# Fitting an antibody Fv to a bacterial Ada metal-binding domain

This site on the metal-binding domain of a bacterial Ada DNA repair protein poses a mixed chemical problem. Small nonpolar side chains and exposed backbone lie among long, charged arginines and lysines, so a binder has to cover the former without leaving polar groups buried and unpaired. Every structure and binding outcome discussed here is a computational prediction, not a measurement.

Target sequence: MDEDALYDAFLARDAAHNGTVWAGVTSTGIYCRFTCTARKPLRKNTRFFNSPEAARAAGLRACKRCDPDSA

Starting Fv: VH: EVQLLESGGGLVQPGGSLRLSCAASGFTFSDYNMNWVRQAPGKGLEWVSSILPDGSKTYYADSLKGRFTISRDNSKNTLYLQMNSLRAEDTAVYYCARAQSAAFDIWGQGTLVTVSS VL: QSVLTQPPSASGTPGQRVTISCTGTSSLVEALDMVSWYQQLPGTAPKLLIYGADLRPSGVPNRFSGSKSGTSASLAISGLRSEDFADYYCGTFDPSLIRWVFGGGTRLEIK

Numbering is sequential along each chain. Binder residues are labelled heavy or light, and the starting Fv serves as the first lead.

## Light E30L/W100L

Against the target, light E30L/W100L is predicted to perform far worse than the current lead, and it is dropped. In CDR-L1, leucine removes a like-charge pairing with target Glu3, but the backbone hydrogen bond to target Arg47 disappears. In CDR-L3, the smaller leucine loses the tryptophan's contact with target Ala58. Either loss could matter.

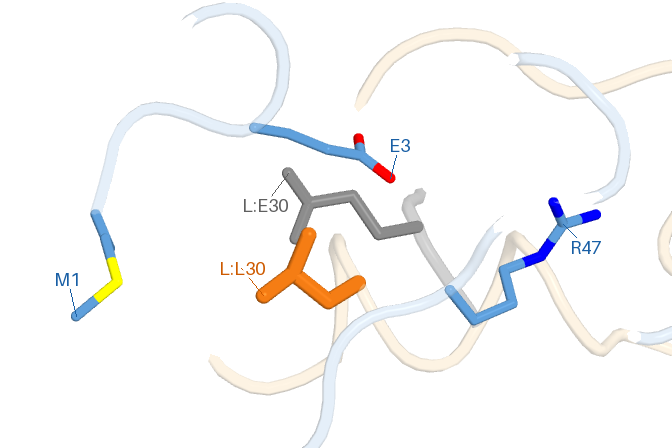
Light E30L near target Glu3 and Arg47, with the old side chain gray, the new one orange and target residues blue. These views use one predicted model apiece and draw its polar contacts as dashes; the discussion ignores those that don't recur across predictions.

## Heavy Y59Q, light A31W

If we introduce heavy Y59Q and light A31W, predicted binding holds steady, and the lead stands. Heavy Tyr59 in CDR-H2 hydrogen-bonds to target Glu53 and touches Ala57, while glutamine does neither. The CDR-L1 tryptophan finds no lasting contact. New contacts elsewhere, with target Arg56 and Gly29, may compensate.

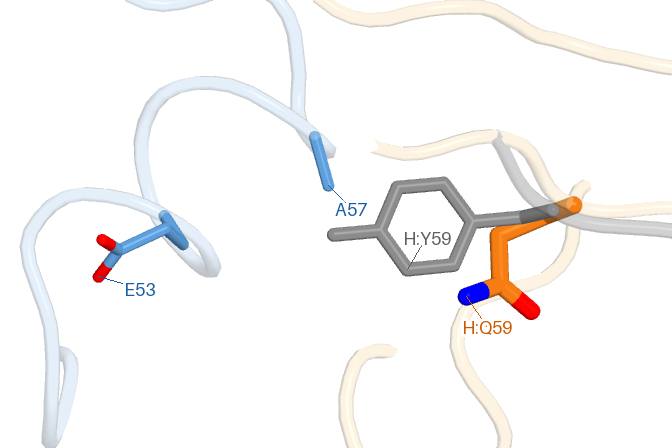
Heavy Y59Q beside target Glu53 and Ala57.

## Light D54T

The light D54T form is expected to grip the target about as tightly as the current lead, and is not kept. The CDR-L2 aspartate forms a salt bridge with target Lys44, which threonine only grazes. That ion pair seems to contribute little, as is common where water competes for both charges.

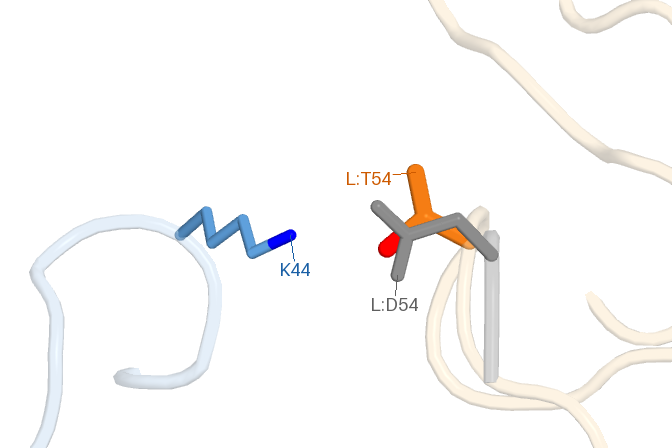
Light D54T beside target Lys44.

## Heavy S101A, light E30G

The candidate with heavy S101A and light E30G associates about as readily as the current lead in the model, so the lead stays. Alanine in CDR-H3 loses serine's hydrogen bond to the backbone of target Thr26 but keeps the main-chain bond to Gly59. Light Gly30 leaves target Glu3 yet retains its backbone bond to Arg47. Both original side chains look dispensable.

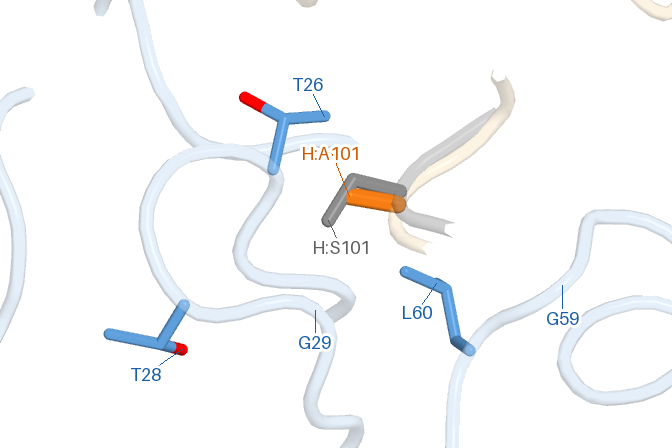
Heavy S101A near target Thr26 and Gly59.

## Heavy S101Q, light L55K

With heavy S101Q and light L55K in place, predicted binding is stronger, and this becomes the current lead. Glutamine hydrogen-bonds to the backbone of target Ser27 instead of Thr26, lies against Thr28 and Gly29, and preserves the Gly59 bond. Its length and neutral amide plausibly suit this loop. In CDR-L2, lysine keeps leucine's contact with target Ser27 and adds a hydrogen bond to Asn45. This candidate alone cannot apportion the credit.

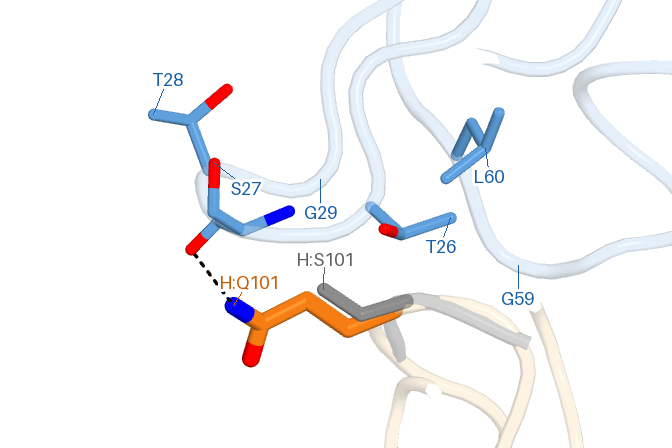
Heavy S101Q along target Thr26, Ser27, Thr28 and Gly29.

## Light A31Q

Carrying light A31Q, the modelled complex appears as stable as the current lead, which is retained. The CDR-L1 alanine has no consistent target contact, and glutamine merely brushes target Arg47. Together with the earlier tryptophan, this suggests a peripheral position.

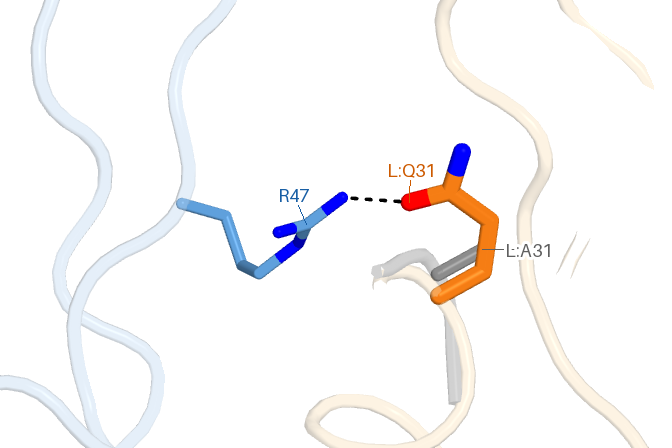
Light A31Q near target Arg47.

## Heavy L52F, light F93W

The form with heavy L52F and light F93W is predicted to perform far worse than the current lead and is discarded. In CDR-H2, phenylalanine touches the same target residues as leucine: Glu53, Arg56 and Ala57. In CDR-L3, tryptophan keeps target Ala57 and Ala58 but loses Phe49. Heavy Ala102 also switches its backbone bond from target Ala58 to Gly59, so the added bulk may displace the binder, despite a new salt bridge from heavy Asp31 to target Lys64.

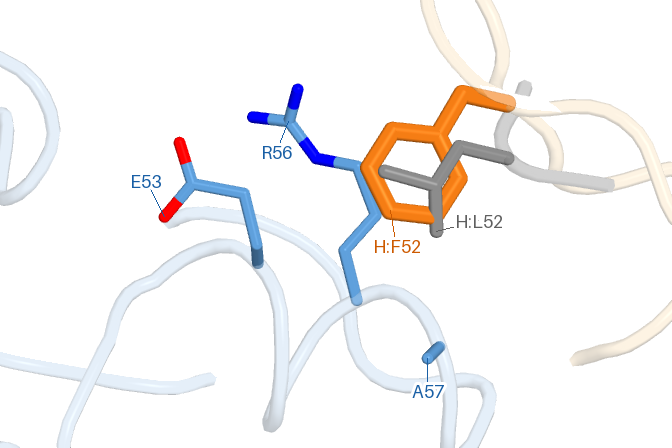
Heavy L52F beside target Glu53, Arg56 and Ala57.

## Heavy Q100S/A103V

Introducing heavy Q100S/A103V gives much looser predicted binding, and the lead is unchanged. Before and after mutation, these CDR-H3 positions only skim target Gly59 and Ala58, respectively, so their direct contacts do not explain the drop. They may instead shape the loop that presents heavy Gln101 and Ala102.

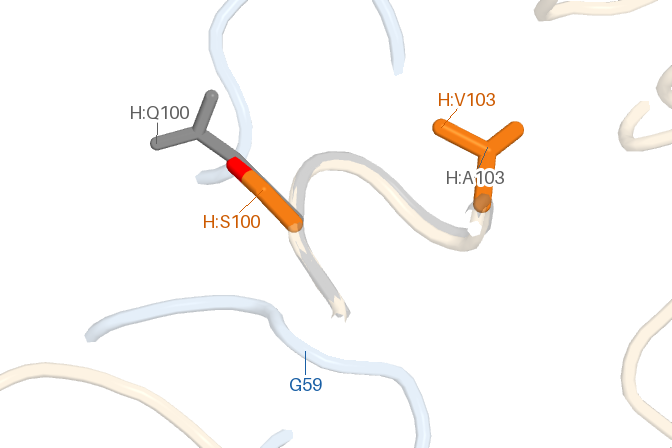
Heavy Q100S/A103V near target Gly59.

## Heavy Q101D

The heavy Q101D form is expected to grip less tightly than the current lead, so glutamine stays. Aspartate keeps the backbone bond to target Gly59 and gains a salt bridge with Arg61, but gives up Ser27, Thr28 and Gly29. The ion pair apparently cannot replace glutamine's fit along that loop.

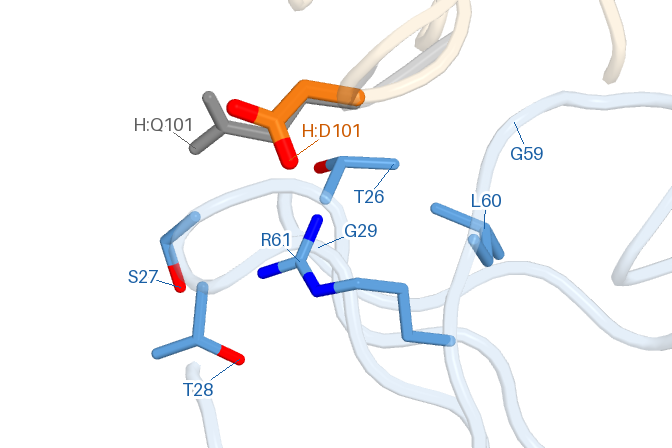
Heavy Q101D between the target Thr26–Gly29 loop and Arg61.

## Heavy N33S

The heavy N33S variant is predicted to associate more readily and becomes the current lead. Asparagine in CDR-H1 touches target Ala57 and hydrogen-bonds to the backbone of both Arg56 and Ala57, whereas serine keeps only the Arg56 bond. Meanwhile, heavy Gln101 gains a bond to the backbone of target Thr26. A smaller residue may let the neighbouring loop settle better, even though some contacts with Ala57 are lost.

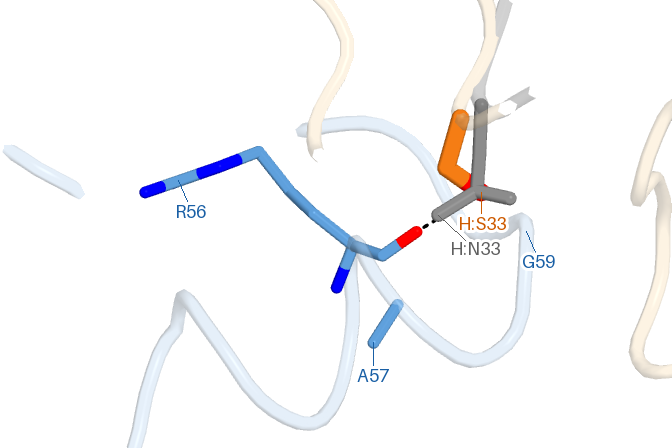
Heavy N33S beside target Arg56 and Ala57.

## Light M34D/F93V

With light M34D/F93V, computed binding is far weaker than for the current lead, and the pair is rejected. Methionine in CDR-L1 rests against target Thr26 and Arg47; aspartate forms a salt bridge with Arg47 but loses Thr26. Light Val93 reaches only target Ala58, where phenylalanine also covers Phe49 and Ala57. Lost nonpolar packing probably outweighs the new charge pair.

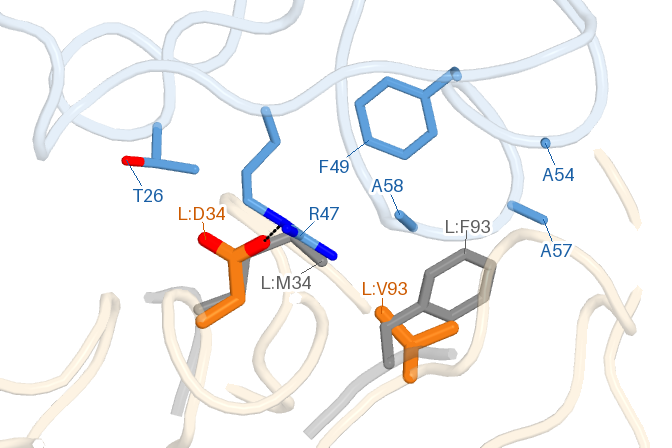
Light M34D/F93V facing target Thr26, Arg47, Phe49 and Ala58.

## Light K55L

Carrying light K55L, the complex appears as stable as the current lead in the prediction, and lysine is retained. Restoring leucine removes the hydrogen bond to target Asn45 while preserving contact with Ser27. This suggests that heavy Gln101 supplied most of the gain when the two arrived together.

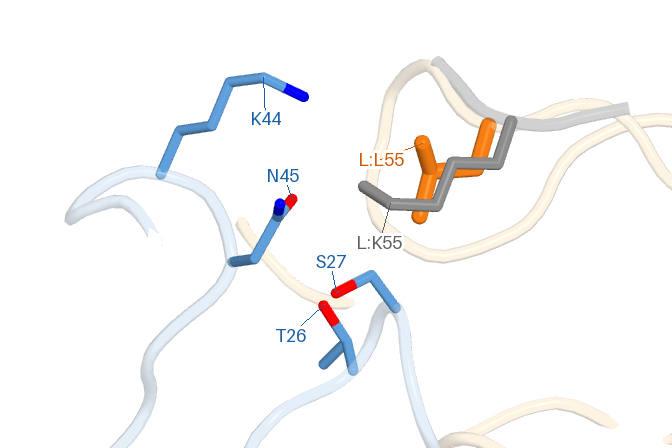
Light K55L near target Ser27 and Asn45.

## Heavy A99Y

The heavy A99Y form performs far worse than the current lead in the prediction and is set aside. This CDR-H3 alanine sits at the edge of contact with target Ala57 and Gly59. There may be no room for an aromatic ring, but the tyrosine variant cannot be reliably placed on the target, so the explanation is tentative.

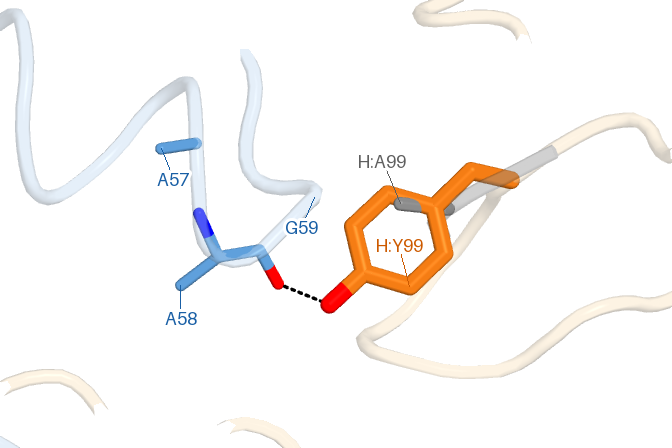
Heavy A99Y near target Ala57, Ala58 and Gly59.

## Heavy S33A

If we introduce heavy S33A, we expect steady binding, and serine stays in the lead. Alanine trades the hydrogen bond to the backbone of target Arg56 for a nonpolar contact with Ala57. Serine's advantage over asparagine therefore seems to come more from its size than from its hydroxyl.

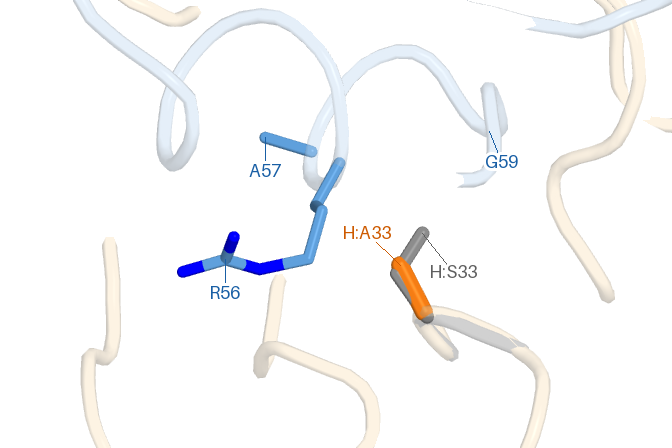
Heavy S33A beside target Arg56 and Ala57.

## Light D33Y

The light D33Y form is modelled to grip just as tightly as the current lead and is not adopted. The CDR-L1 aspartate lies loosely near target Arg43, Lys44 and Arg47, and tyrosine leans against the latter two. Contact with these flexible side chains apparently brings no net gain.

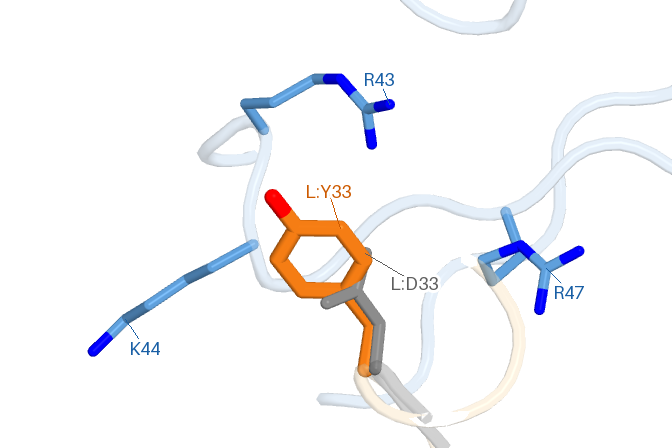
Light D33Y among target Arg43, Lys44 and Arg47.

## Light M34F/P95I

The light M34F/P95I variant is predicted to associate more readily and becomes the current lead. Phenylalanine keeps methionine's contacts with target Thr26 and Arg47 and extends to Asn45, Thr46 and Phe49. In CDR-L3, isoleucine retains proline's contact with target Phe49 and adds Arg47. Both plausibly bury more of the target strand, including arginine's aliphatic stem, though their contributions are not separated.

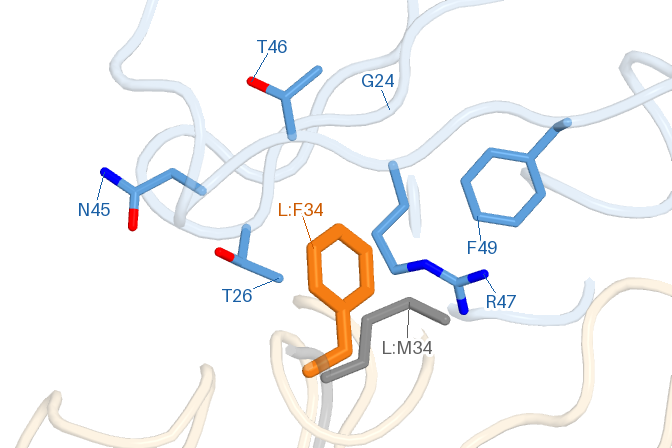
Light M34F against target Thr26, Asn45, Thr46, Arg47 and Phe49.

## Heavy S33T, light F34R

With heavy S33T and light F34R, predicted binding is far weaker, and the current lead stands. Threonine preserves serine's bond to the backbone of target Arg56. Arginine loses all of the phenylalanine's packing and brings a positive charge close to target Arg47. That makes it the likelier cause, although threonine's extra bulk cannot be excluded.

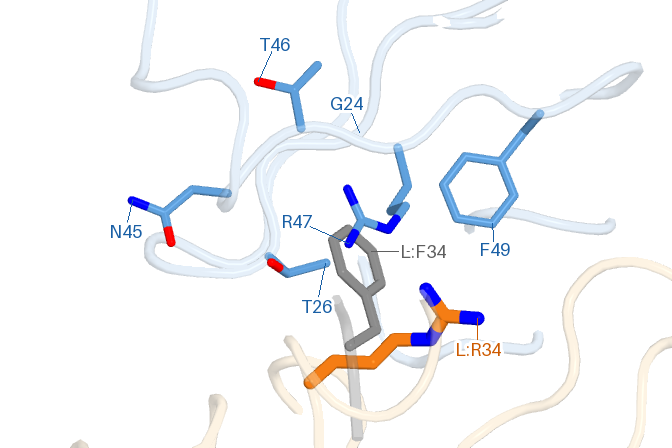
Light F34R near target Thr26, Arg47 and Phe49.

## Light F93H/W100F

Carrying light F93H/W100F, the modelled complex appears far less stable than the current lead, and neither mutation is kept. The more polar histidine holds target Ala58 but loses Phe49 and Ala57, while light Phe100 no longer reaches Ala58 consistently. Aromatic character alone seems insufficient at these CDR-L3 positions.

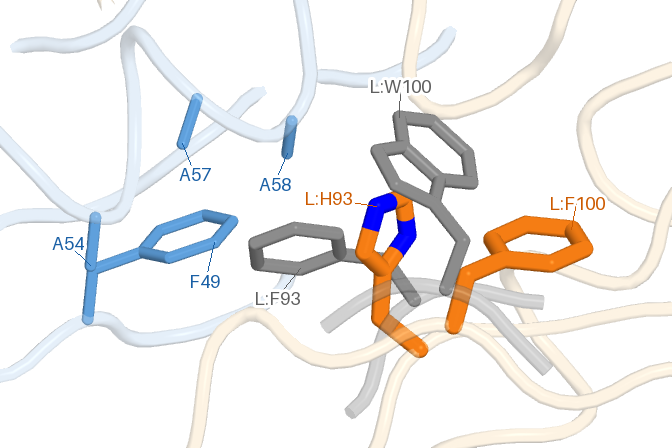
Light F93H/W100F facing target Phe49, Ala57 and Ala58.

## What this target wants from a binder

The best design carries heavy N33S/S101Q and light M34F/L55K/P95I. It is predicted to bind far better than the starting Fv, with a confidently modelled interface.

Final Fv: VH: EVQLLESGGGLVQPGGSLRLSCAASGFTFSDYSMNWVRQAPGKGLEWVSSILPDGSKTYYADSLKGRFTISRDNSKNTLYLQMNSLRAEDTAVYYCARAQQAAFDIWGQGTLVTVSS VL: QSVLTQPPSASGTPGQRVTISCTGTSSLVEALDFVSWYQQLPGTAPKLLIYGADKRPSGVPNRFSGSKSGTSASLAISGLRSEDFADYYCGTFDISLIRWVFGGGTRLEIK

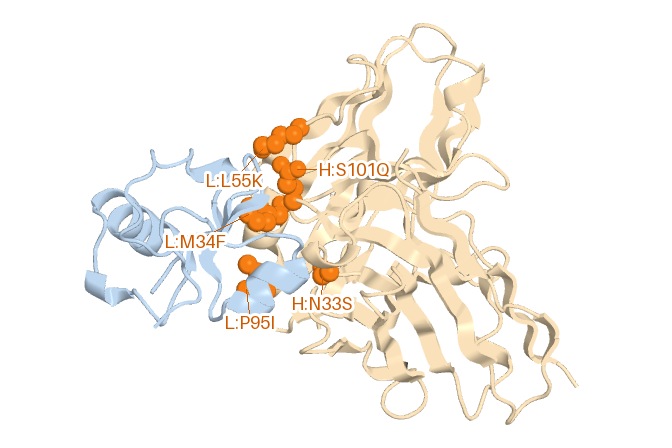
The whole final complex, with the target pale blue, the binder pale orange and side chains that differ from the start as orange spheres.

The predictions favor nonpolar coverage of the target's Arg47–Phe49 strand and of its helix at Ala57 and Ala58. Light Phe34 and Ile95 cover the strand, light Phe93 spans strand and helix, and light Trp100 meets Ala58. Every candidate that changes light Phe93 or Trp100 fares far worse, though always with a second mutation present.

They also favor hydrogen bonds to exposed target backbone. Heavy position 101 suits a long, neutral glutamine that reaches Thr26 and Ser27, while the main chain of heavy Gln101 and Ala102 pairs with Gly59 and Ala58. Heavy position 33 is best small, either serine or alanine. Light positions 31, 33, 54 and 55 tolerate the substitutions tried.

The models argue against bulk at heavy position 99 and, less directly, against charge at light position 34 or changes to heavy Gln100 and Ala103. Above all, avoid trading close packing for a salt bridge: despite this target's many basic residues, no candidate that makes that exchange improves predicted binding.